# Nanobody substitutions against a Tylenchina RING-type protein

The target is a RING-type domain-containing protein from Tylenchina, possibly a single domain of it.

Target sequence: MPEYVDEHNTTEDPHDFLLIARLLLESGVHEHFGLTFEELFPNQPVGASPKVILELEKVQAKNAPPKDQCPICLGLFEDELEAILLKLPCKHLFHKKCIIPWLEKAATCPYCRSDLPTDDELYEEFKRQQSRAQQRNADLEELHNSMYS

Starting nanobody, numbered sequentially along the chain: QVQLVESGGGLVQAGDSLRLSCAASGRTDGFYLMGWFRQALGKEREFVAVIGGAGGNTYYTDSVKGRFTISRDNAKNTVYLQMNSLKPEDTAVYYCARARFLNPGTLSISGEYDYWGQGTQVTVSS

This is the structural model for those sequences.
């Protein structure tokens, strides 16, 4: 197989994709067209940070509100009182066995789509840009309202 | 992007059994709710059964409890409806449907399901 020159002579940086992807994000095209991360980077699935998953609040099913169900499997929490539930930061509850496979592939609450932290720098930059765009829109609305008062 | 294809319908006698299959293609995995609805001539589409994701629980409309069984084989991306002790009032077009995560009180509401098959006819003669 080829071996010699190409491996040492080029600026083949394993991070060139990330640099180009960040420049694409800074262009604002996703904000202009309302694109989701998955639409912009369809081959970049991102799960929640493993550390965050390990640190999620654990709740025994016997302590869950009556008649609550796991949104994934549809099982009533009261039907398995010794089951371990995980509570996401948005406060939604799931069976541990149901939510962990989801969080390994997606960094959102399945029910309300609230974000969880990830270890992916590109995904985190996308989230920061969304947050700044939302704040700009809120500031512009406040400015507009103050000009008419 | 998700396609659902039902099969297994036909003409049978009262008391017979049929097994319907719903093969899914595209990006569908064990996380989605899968259900069966039916529509008899001149009636609105009605809920029959649903199965949750990840080896999930099942729910049935009252008129089929004890006679129908919904199951899924995630390796084959297929959902089944085993229909035993069929009655003439079970005559309908049977539709397979898929939904993301639903509130428990909306499992029977057809408008909450985002993908539908074309349906398979089941006719039960007396």
């Amino acid at each position: 197989m080829p071996e010699y020159v190409d491996e040492h002579n080029t600026t083949e940086d394993p991070h060139d994709f990330l640099l180009i992807a960040r420049l694409l994000l800074e262009s604002g095209v996703h904000e202009h067209f309302g694109l989701t991360f998955e639409e912009l980077f369809p081959n970049q699935p991102v799960g929640a940070s493993p550390k965050v998953i390990l640190e999620l609040e654990k709740v025994q099913a016997k302590n869950a509100p009556p008649k609550d169900q796991c949104p994934i499997c549809l099982g009533l929490f009261e039907d398995e009182l010794e089951a371990i539930l995980l509570k996401l930061p948005c406060k939604h509850l799931f069976h541990k066995k149901c939510i962990i496979p989801w969080l390994e592939k997606a960094a959102t609450c399945p029910y309300c789509r609230s974000d969880l932290p990830t270890d992916d720098e590109l995904y985190e930059e996308f989230k920061r840009q969304q947050s700044r765009a939302q704040q700009r829109n809120a500031d512009l609305e406040e400015l507009h309202n103050s000009m008419y008062s | 992007q998700v396609q659902l294809v039902e099969s297994g319908g036909g003409l049978v006698q009262a008391g017979d059994s049929l097994r319907l299959s719903c093969a899914a293609s595209g990006r569908t995995d064990g996380f989605y709710l899968m259900g069966w609805f039916r529509q008899a001539l001149g009636k609105e589409r009605e809920f029959v059964a649903v199965i949750g994701g990840a080896g999930g629980n099942t729910y049935y409309t009252d008129s089929v409890k004890g006679r129908f069984t919904i199951s899924r084989d995630n390796a084959k991306n297929t959902v089944y409806l085993q229909m035993n002790s069929l009655k003439p009032e079970d005559t309908a077009v049977y539709y397979c449907a898929r939904a993301r995560f639903l509130n428990p009180g909306t499992l029977s509401i057809s408008g909450e399901y985002d993908y539908w098959g074309q349906g398979t006819q089941v006719t039960v003669s007396s």

All structures and binding effects described here are computed, and none has been measured.

## CDR1 and CDR2 along target residues I72 to L74

Step 1 makes L33R, G53L and Y59N in the starting design, the first baseline. Binder L33 and Y59 both rest on target L74, and Y59 also hydrogen bonds to the L74 backbone and target Q69. Binder G53 makes a backbone-to-backbone hydrogen bond with target I72. The variant is a poorer predicted binder, and the baseline stands. No reliable complex emerges. A charge beside a leucine, crowding at a backbone contact and the loss of tyrosine's reach are all plausible causes.

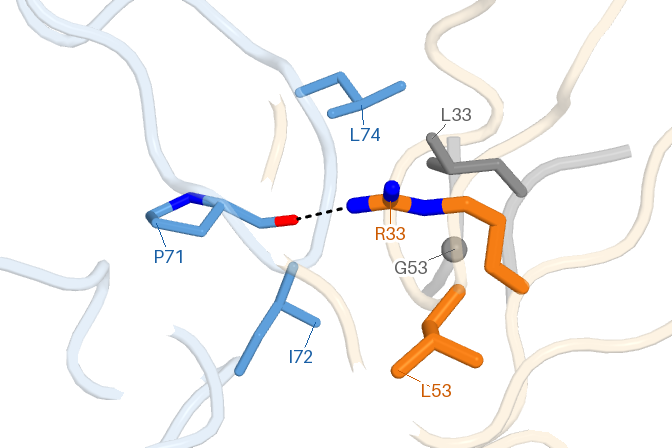
L33R and G53L near target P71, I72 and L74, with old side chains in gray, new ones in orange and target residues in blue. Here and below, any dashes link polar atoms that lie close in one sampled model; the discussion ignores those that don't recur across predictions.

Step 2 combines L33G with A54I. Binder L33 lies against target L74, while A54 in CDR2 only grazes target I72. Predicted affinity increases greatly, and this design becomes the baseline. I54 now packs against target P101, and G33 hardly meets L74. Elsewhere, binder T28 reaches target W102 and binder N103 loses its hydrogen bond to target Y111. Isoleucine may add hydrophobic contact while glycine makes room around L74, but their contributions cannot be separated.

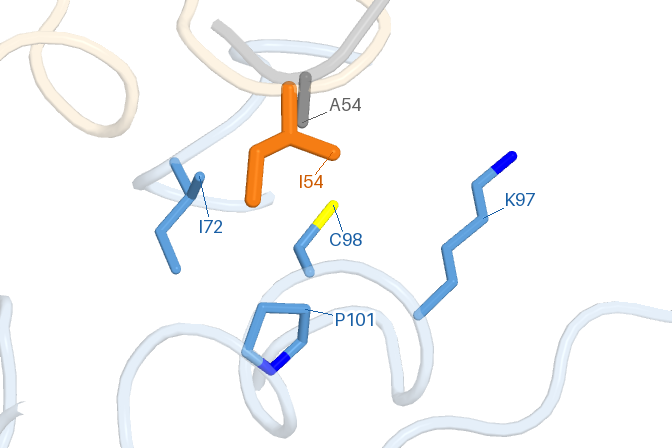
A54I with target I72, K97, C98 and P101.

## CDR1 and target P101 and W102

Step 3 introduces T28F, Y32R and G105V. Binder T28 and Y32 both touch target W102, and G105 in CDR3 brushes target Q69. The combination is predicted to be roughly neutral and is not retained. F28 spreads over target W102, K105 and A106, R32 has no lasting contact, and V105 stays marginal. Gains and losses may cancel, or these positions may matter little.

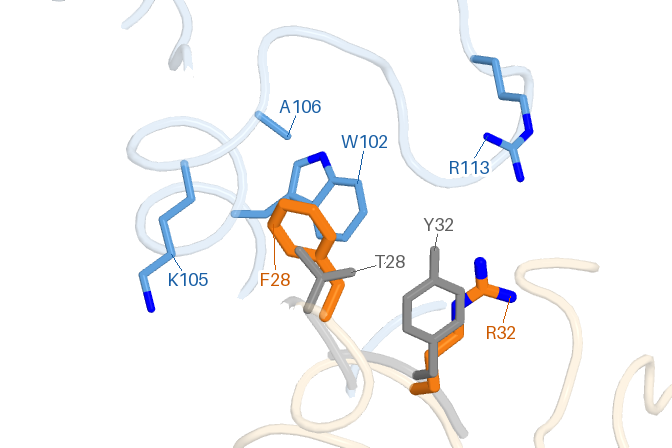
T28F and Y32R with target W102, K105, A106 and R113.

Step 4 is F31Y, which adds a hydroxyl to a binder ring lying on target P101 and W102. The result is a predicted loss, so F31 stays. Tyrosine keeps the same partners, and binder N103 even regains its hydrogen bond to target Y111. The contacts do not explain the loss, though a hydroxyl could be costly to bury on this nonpolar patch.

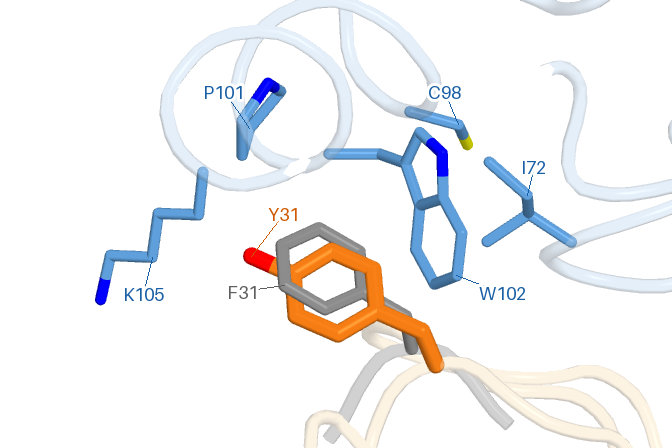
F31Y with target I72, C98, P101, W102 and K105.

## The CDR2 loop and its surroundings

Step 5 pairs G53S with I54L. Binder G53 holds the backbone bond to target I72, and I54 contacts target P101. This variant is expected to be a much weaker binder and is dropped. It cannot be placed on the target with confidence. As in step 1, a side chain at 53 may obstruct the close approach of the backbones, although leucine's different branching could also matter.

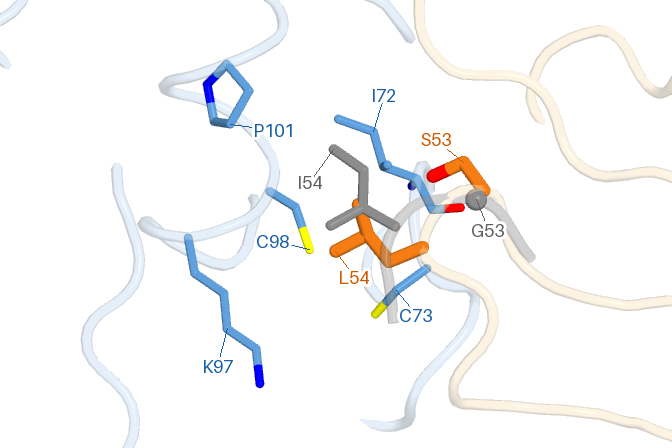
G53S and I54L overlaid on the baseline pose, with target I72, C73, K97, C98 and P101.

Step 6 makes G52I alone, at a binder glycine that lightly touches target I72, C73 and L74. Predicted affinity decreases sharply, and G52 is kept. The model finds no dependable binding arrangement. The glycine probably leaves space for these target residues or permits a loop conformation that isoleucine cannot adopt. A residue with little contact of its own can still be hard to replace.

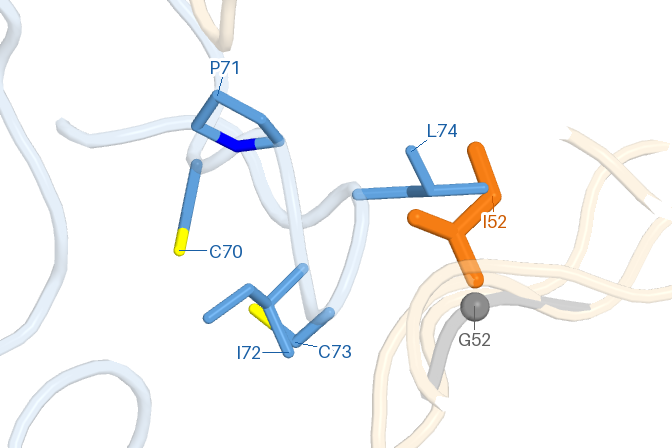
G52I overlaid on the baseline pose, with target C70, P71, I72, C73 and L74.

Step 7 brings together F31T, V50I and G56Q. Binder F31 covers target P101 and W102, V50 meets target L74, and G56 skims target C73. The set is predicted to be strongly deleterious and is discarded. Without a credible complex, the cause is uncertain. Threonine offers far less nonpolar surface than phenylalanine, and the other substitutions add bulk near C73 and L74.

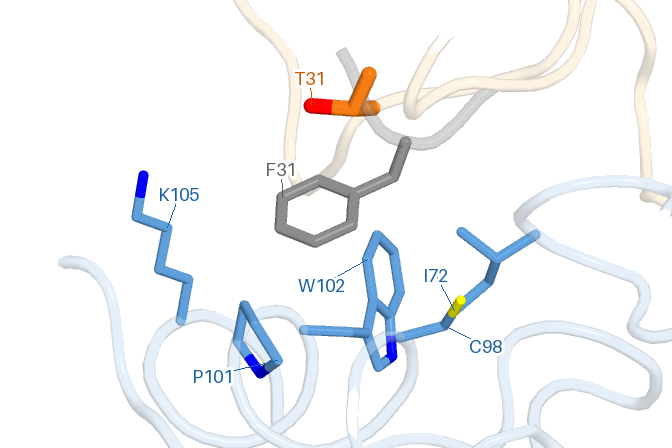
F31T overlaid on the baseline pose, with target I72, C98, P101, W102 and K105.

## CDR3 and the surface around target Q69 and L74

Step 8 makes G30S, L102G and S110P. Binder G30 and S110 have no persistent target contact, and L102 only grazes target P71 and Y111. The variant is a better predicted binder and becomes the baseline. Binder S30 and P110 remain out of steady contact, while G102 lightly touches target P71, L74 and Y111. Binder T28 and I54 lose their packing on target W102 and P101, respectively. The contacts offer no clear explanation, but glycine and proline might help CDR3 settle into a suitable shape.

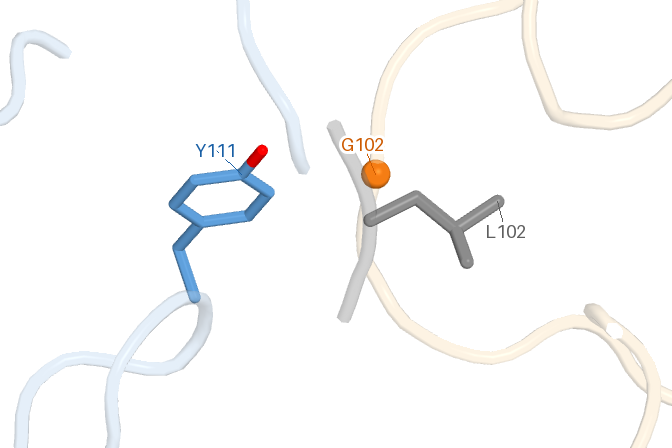
L102G beside target Y111.

Step 9 combines V50E and I51Y at the base of CDR2. Binder V50 sits against target L74, which I51 scarcely reaches. A large predicted loss follows, leaving the baseline unchanged. No convincing docked structure results. Glutamate would put a charge against a hydrophobic side chain, and the bulky tyrosine could disturb the nanobody's own packing.

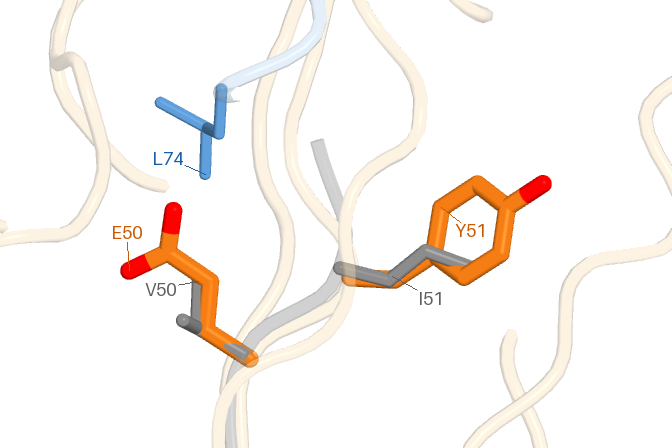
V50E and I51Y overlaid on the baseline pose, with target L74.

Step 10 is P104S, replacing a binder proline that leans on target Q69 and L74. Predicted affinity increases, and the substitution joins the baseline. S104 hydrogen bonds to Q69 through both its backbone and its side chain. Proline has neither a backbone NH nor a hydroxyl, so the gain likely comes from giving the glutamine a small polar partner.

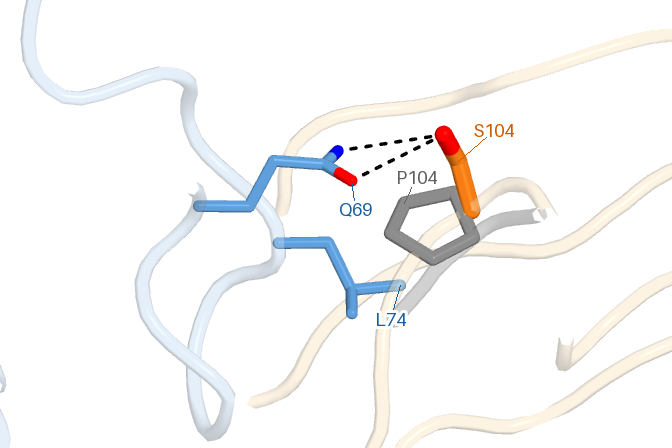
P104S with target Q69 and L74.

Step 11 changes the same position with S104R, replacing the serine that hydrogen bonds to target Q69. The arginine variant is expected to be a weaker binder, so serine remains. R104 loses those bonds and only brushes target Y111. Binder Y59 also loses its bond to Q69, and binder F101 its packing on Y111. Polarity alone seems insufficient here, as arginine is probably too long to take serine's place.

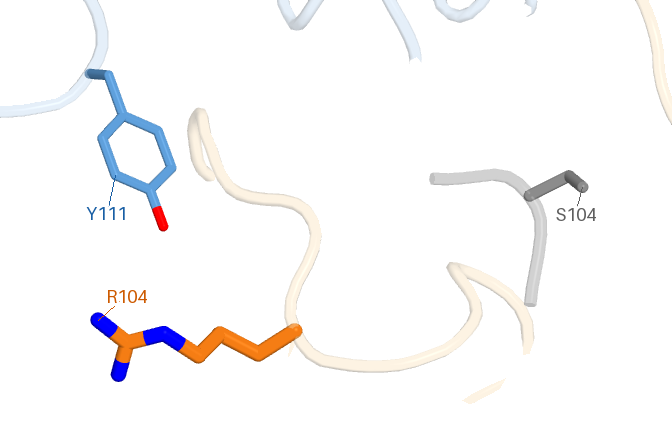
S104R near target Y111, with the baseline binder overlaid on the new pose.

Step 12 makes L107P, at a CDR3 leucine packed against target L74. The substitution is predicted to be deleterious and is not kept. P107 has no stable target contact. Binder F31 gains contact with target K105, but binder Y59 and S104 lose hydrogen bonding to target Q69, and binder F101 leaves target Y111. Proline likely both uncovers part of L74 and reshapes the loop.

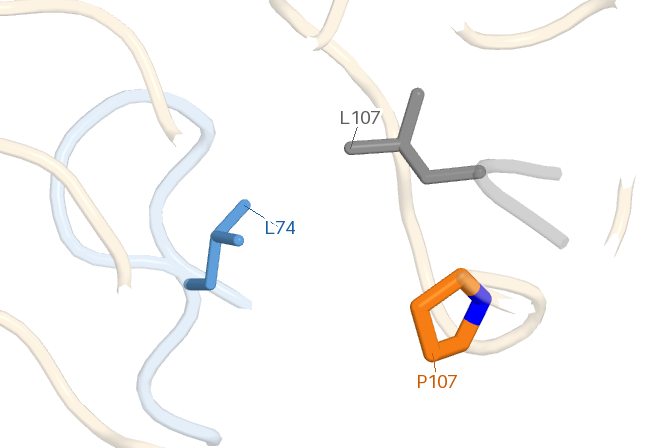
L107P beside target L74.

## Backbone contacts and the CDR1 flank

Step 13 introduces G53E, N57K and N103D. Binder G53 bonds to the backbone of target I72, and N103 rests on target Q69. Binder N57 hydrogen bonds to the target C73 backbone through its main chain and side chain, and packs on target L74 and G75. The variant is a far poorer predicted binder and is set aside. Its placement on the target is unresolved. Any of the new charges could contribute, particularly at 53 and 57, where backbone pairing leaves little room for long side chains.

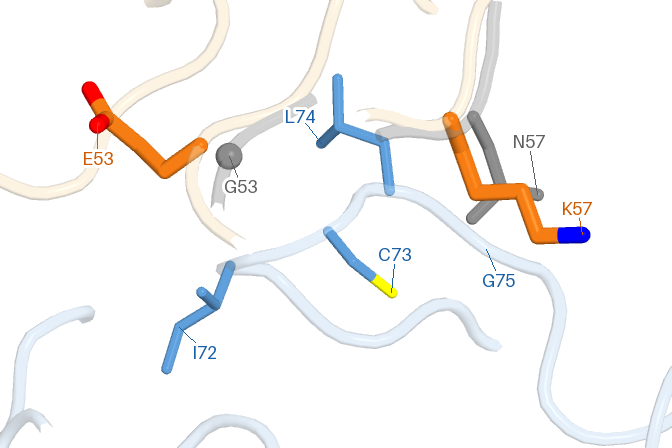
G53E and N57K with target I72, C73, L74 and G75.

Step 14 pairs R27K with Y32G. Binder R27 makes glancing contact with target E38 and P42, and Y32 lies on target W102. Predicted affinity decreases steeply, and the baseline holds. K27 still grazes E38, while G32 has no regular contact. Binder I54 loses its packing on target C98, and binder S104 a hydrogen bond to target Q69. R32 also gave up W102 in the neutral step 3, so that contact alone is an unlikely explanation. Glycine may loosen CDR1, though its effect is not isolated.

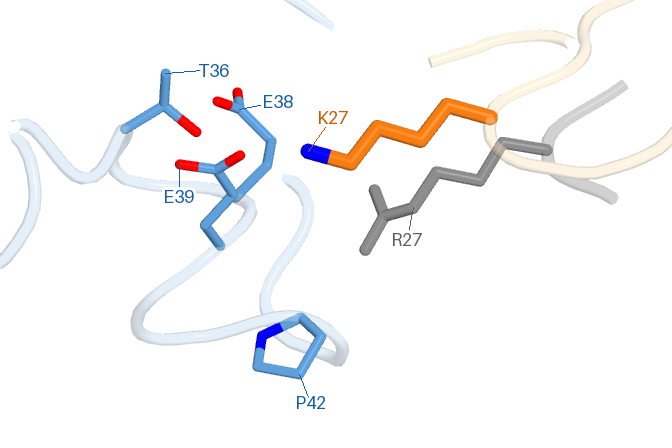
R27K with target T36, E38, E39 and P42.

Step 15 makes F31D, G52A and G102I. Binder F31 packs on target P101 and W102. Binder G52 lies close to target I72, C73 and L74, and binder G102 to target C70, P71, L74 and Y111. The outcome is a large predicted loss, and none is retained. No trustworthy complex forms in the model. Aspartate is a poor match for a nonpolar patch, and filling either glycine site could crowd the interface.

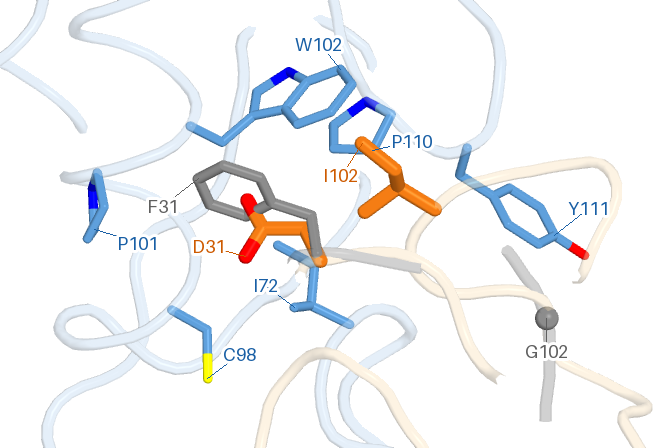
F31D and G102I overlaid on the baseline pose, with target I72, C98, P101, W102, P110 and Y111.

## The hydrophobic surface around target I72

Step 16 combines V50T and F101Y. Binder V50 contacts target L74, and F101 nestles among target P71, I72, W102, P110 and Y111. This design is expected to be a much weaker binder and is not carried forward. T50 no longer holds L74, and Y101 packs only on target P110 and R113. Binder R27 gains a salt bridge to target E38, but binder N57 and Y59 each lose hydrogen bonding, to target C73 and Q69 respectively. Adding hydroxyls at these nonpolar sites appears to shift the binder, and the peripheral salt bridge does not compensate.

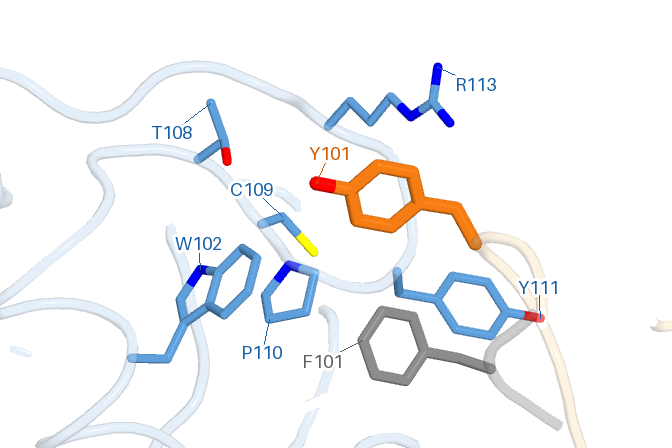
F101Y with target W102, T108, C109, P110, Y111 and R113, with the baseline binder overlaid on the new pose.

Step 17 makes R27K, F101Y and G102S. Binder R27 skims target E38 and P42, F101 occupies the site around target I72 and W102, and G102 lightly meets target C70, P71, L74 and Y111. Together they are predicted to be deleterious, so the baseline is unchanged. K27 forms a salt bridge with E38, and the backbones of binder S102 and N103 bond to target Q69. However, binder Y59 and S104 lose bonds to Q69, and binder V50 leaves L74. Y101 keeps most of its neighbours but again loses W102, suggesting that phenylalanine fits better, although F101Y is never tested alone.

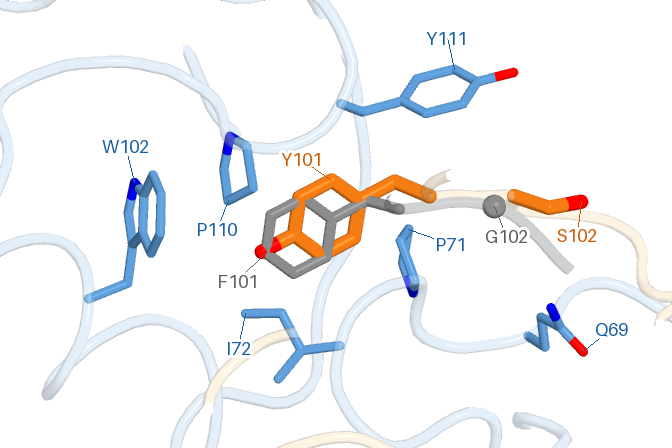
F101Y and G102S with target Q69, P71, I72, W102, P110 and Y111.

Step 18 is I54V, shortening a binder side chain that now packs on target I72 and C98. Predicted affinity is essentially unchanged, and the baseline keeps I54. Valine only brushes I72, so the extra packing from isoleucine seems to contribute little in this background.

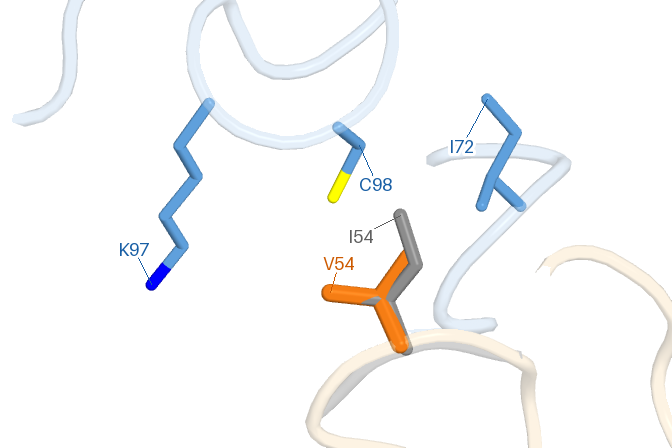
I54V with target I72, K97 and C98.

## What the target asks of a binder

The best design is the baseline reached in step 10, which carries G30S, L33G, A54I, L102G, P104S and S110P. It has a confidently modelled interface and is a far better predicted binder than the starting nanobody.

Final sequence: QVQLVESGGGLVQAGDSLRLSCAASGRTDSFYGMGWFRQALGKEREFVAVIGGIGGNTYYTDSVKGRFTISRDNAKNTVYLQMNSLKPEDTAVYYCARARFGNSGTLSIPGEYDYWGQGTQVTVSS

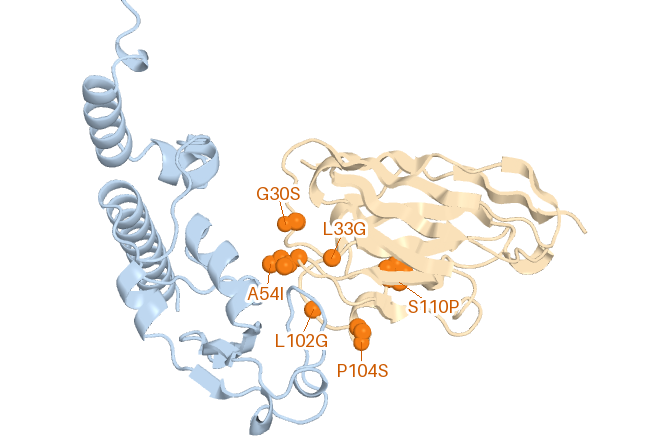
The final complex, with the target in pale blue, the binder in pale orange and side chains that differ from the start as orange spheres.

The predictions favor nonpolar cover for the target's hydrophobic surface. Binder F31 lies on target P101 and W102, with binder Y32 alongside, and binder F101 fits among target P71, I72, W102, P110 and Y111. Phenylalanine is preferred to tyrosine at 31 and probably at 101. Binder V50, Y59 and L107 surround target L74, and either isoleucine or valine serves at binder position 54.

They also favor a close backbone fit, with binder G53 and N57 bonded to target I72 and C73. Glycine is preferred at binder position 52, and glycines at 33 and 102 belong to combinations with predicted gains. Target Q69 is best served by binder Y59 and a small hydrogen-bonding residue, serine, at 104.

The models argue against bulk at the CDR2 glycines, polar or charged groups on the hydrophobic patches, arginine at binder position 104 and proline at 107. A salt bridge to target E38 is not predicted to make up for disturbing the central contacts.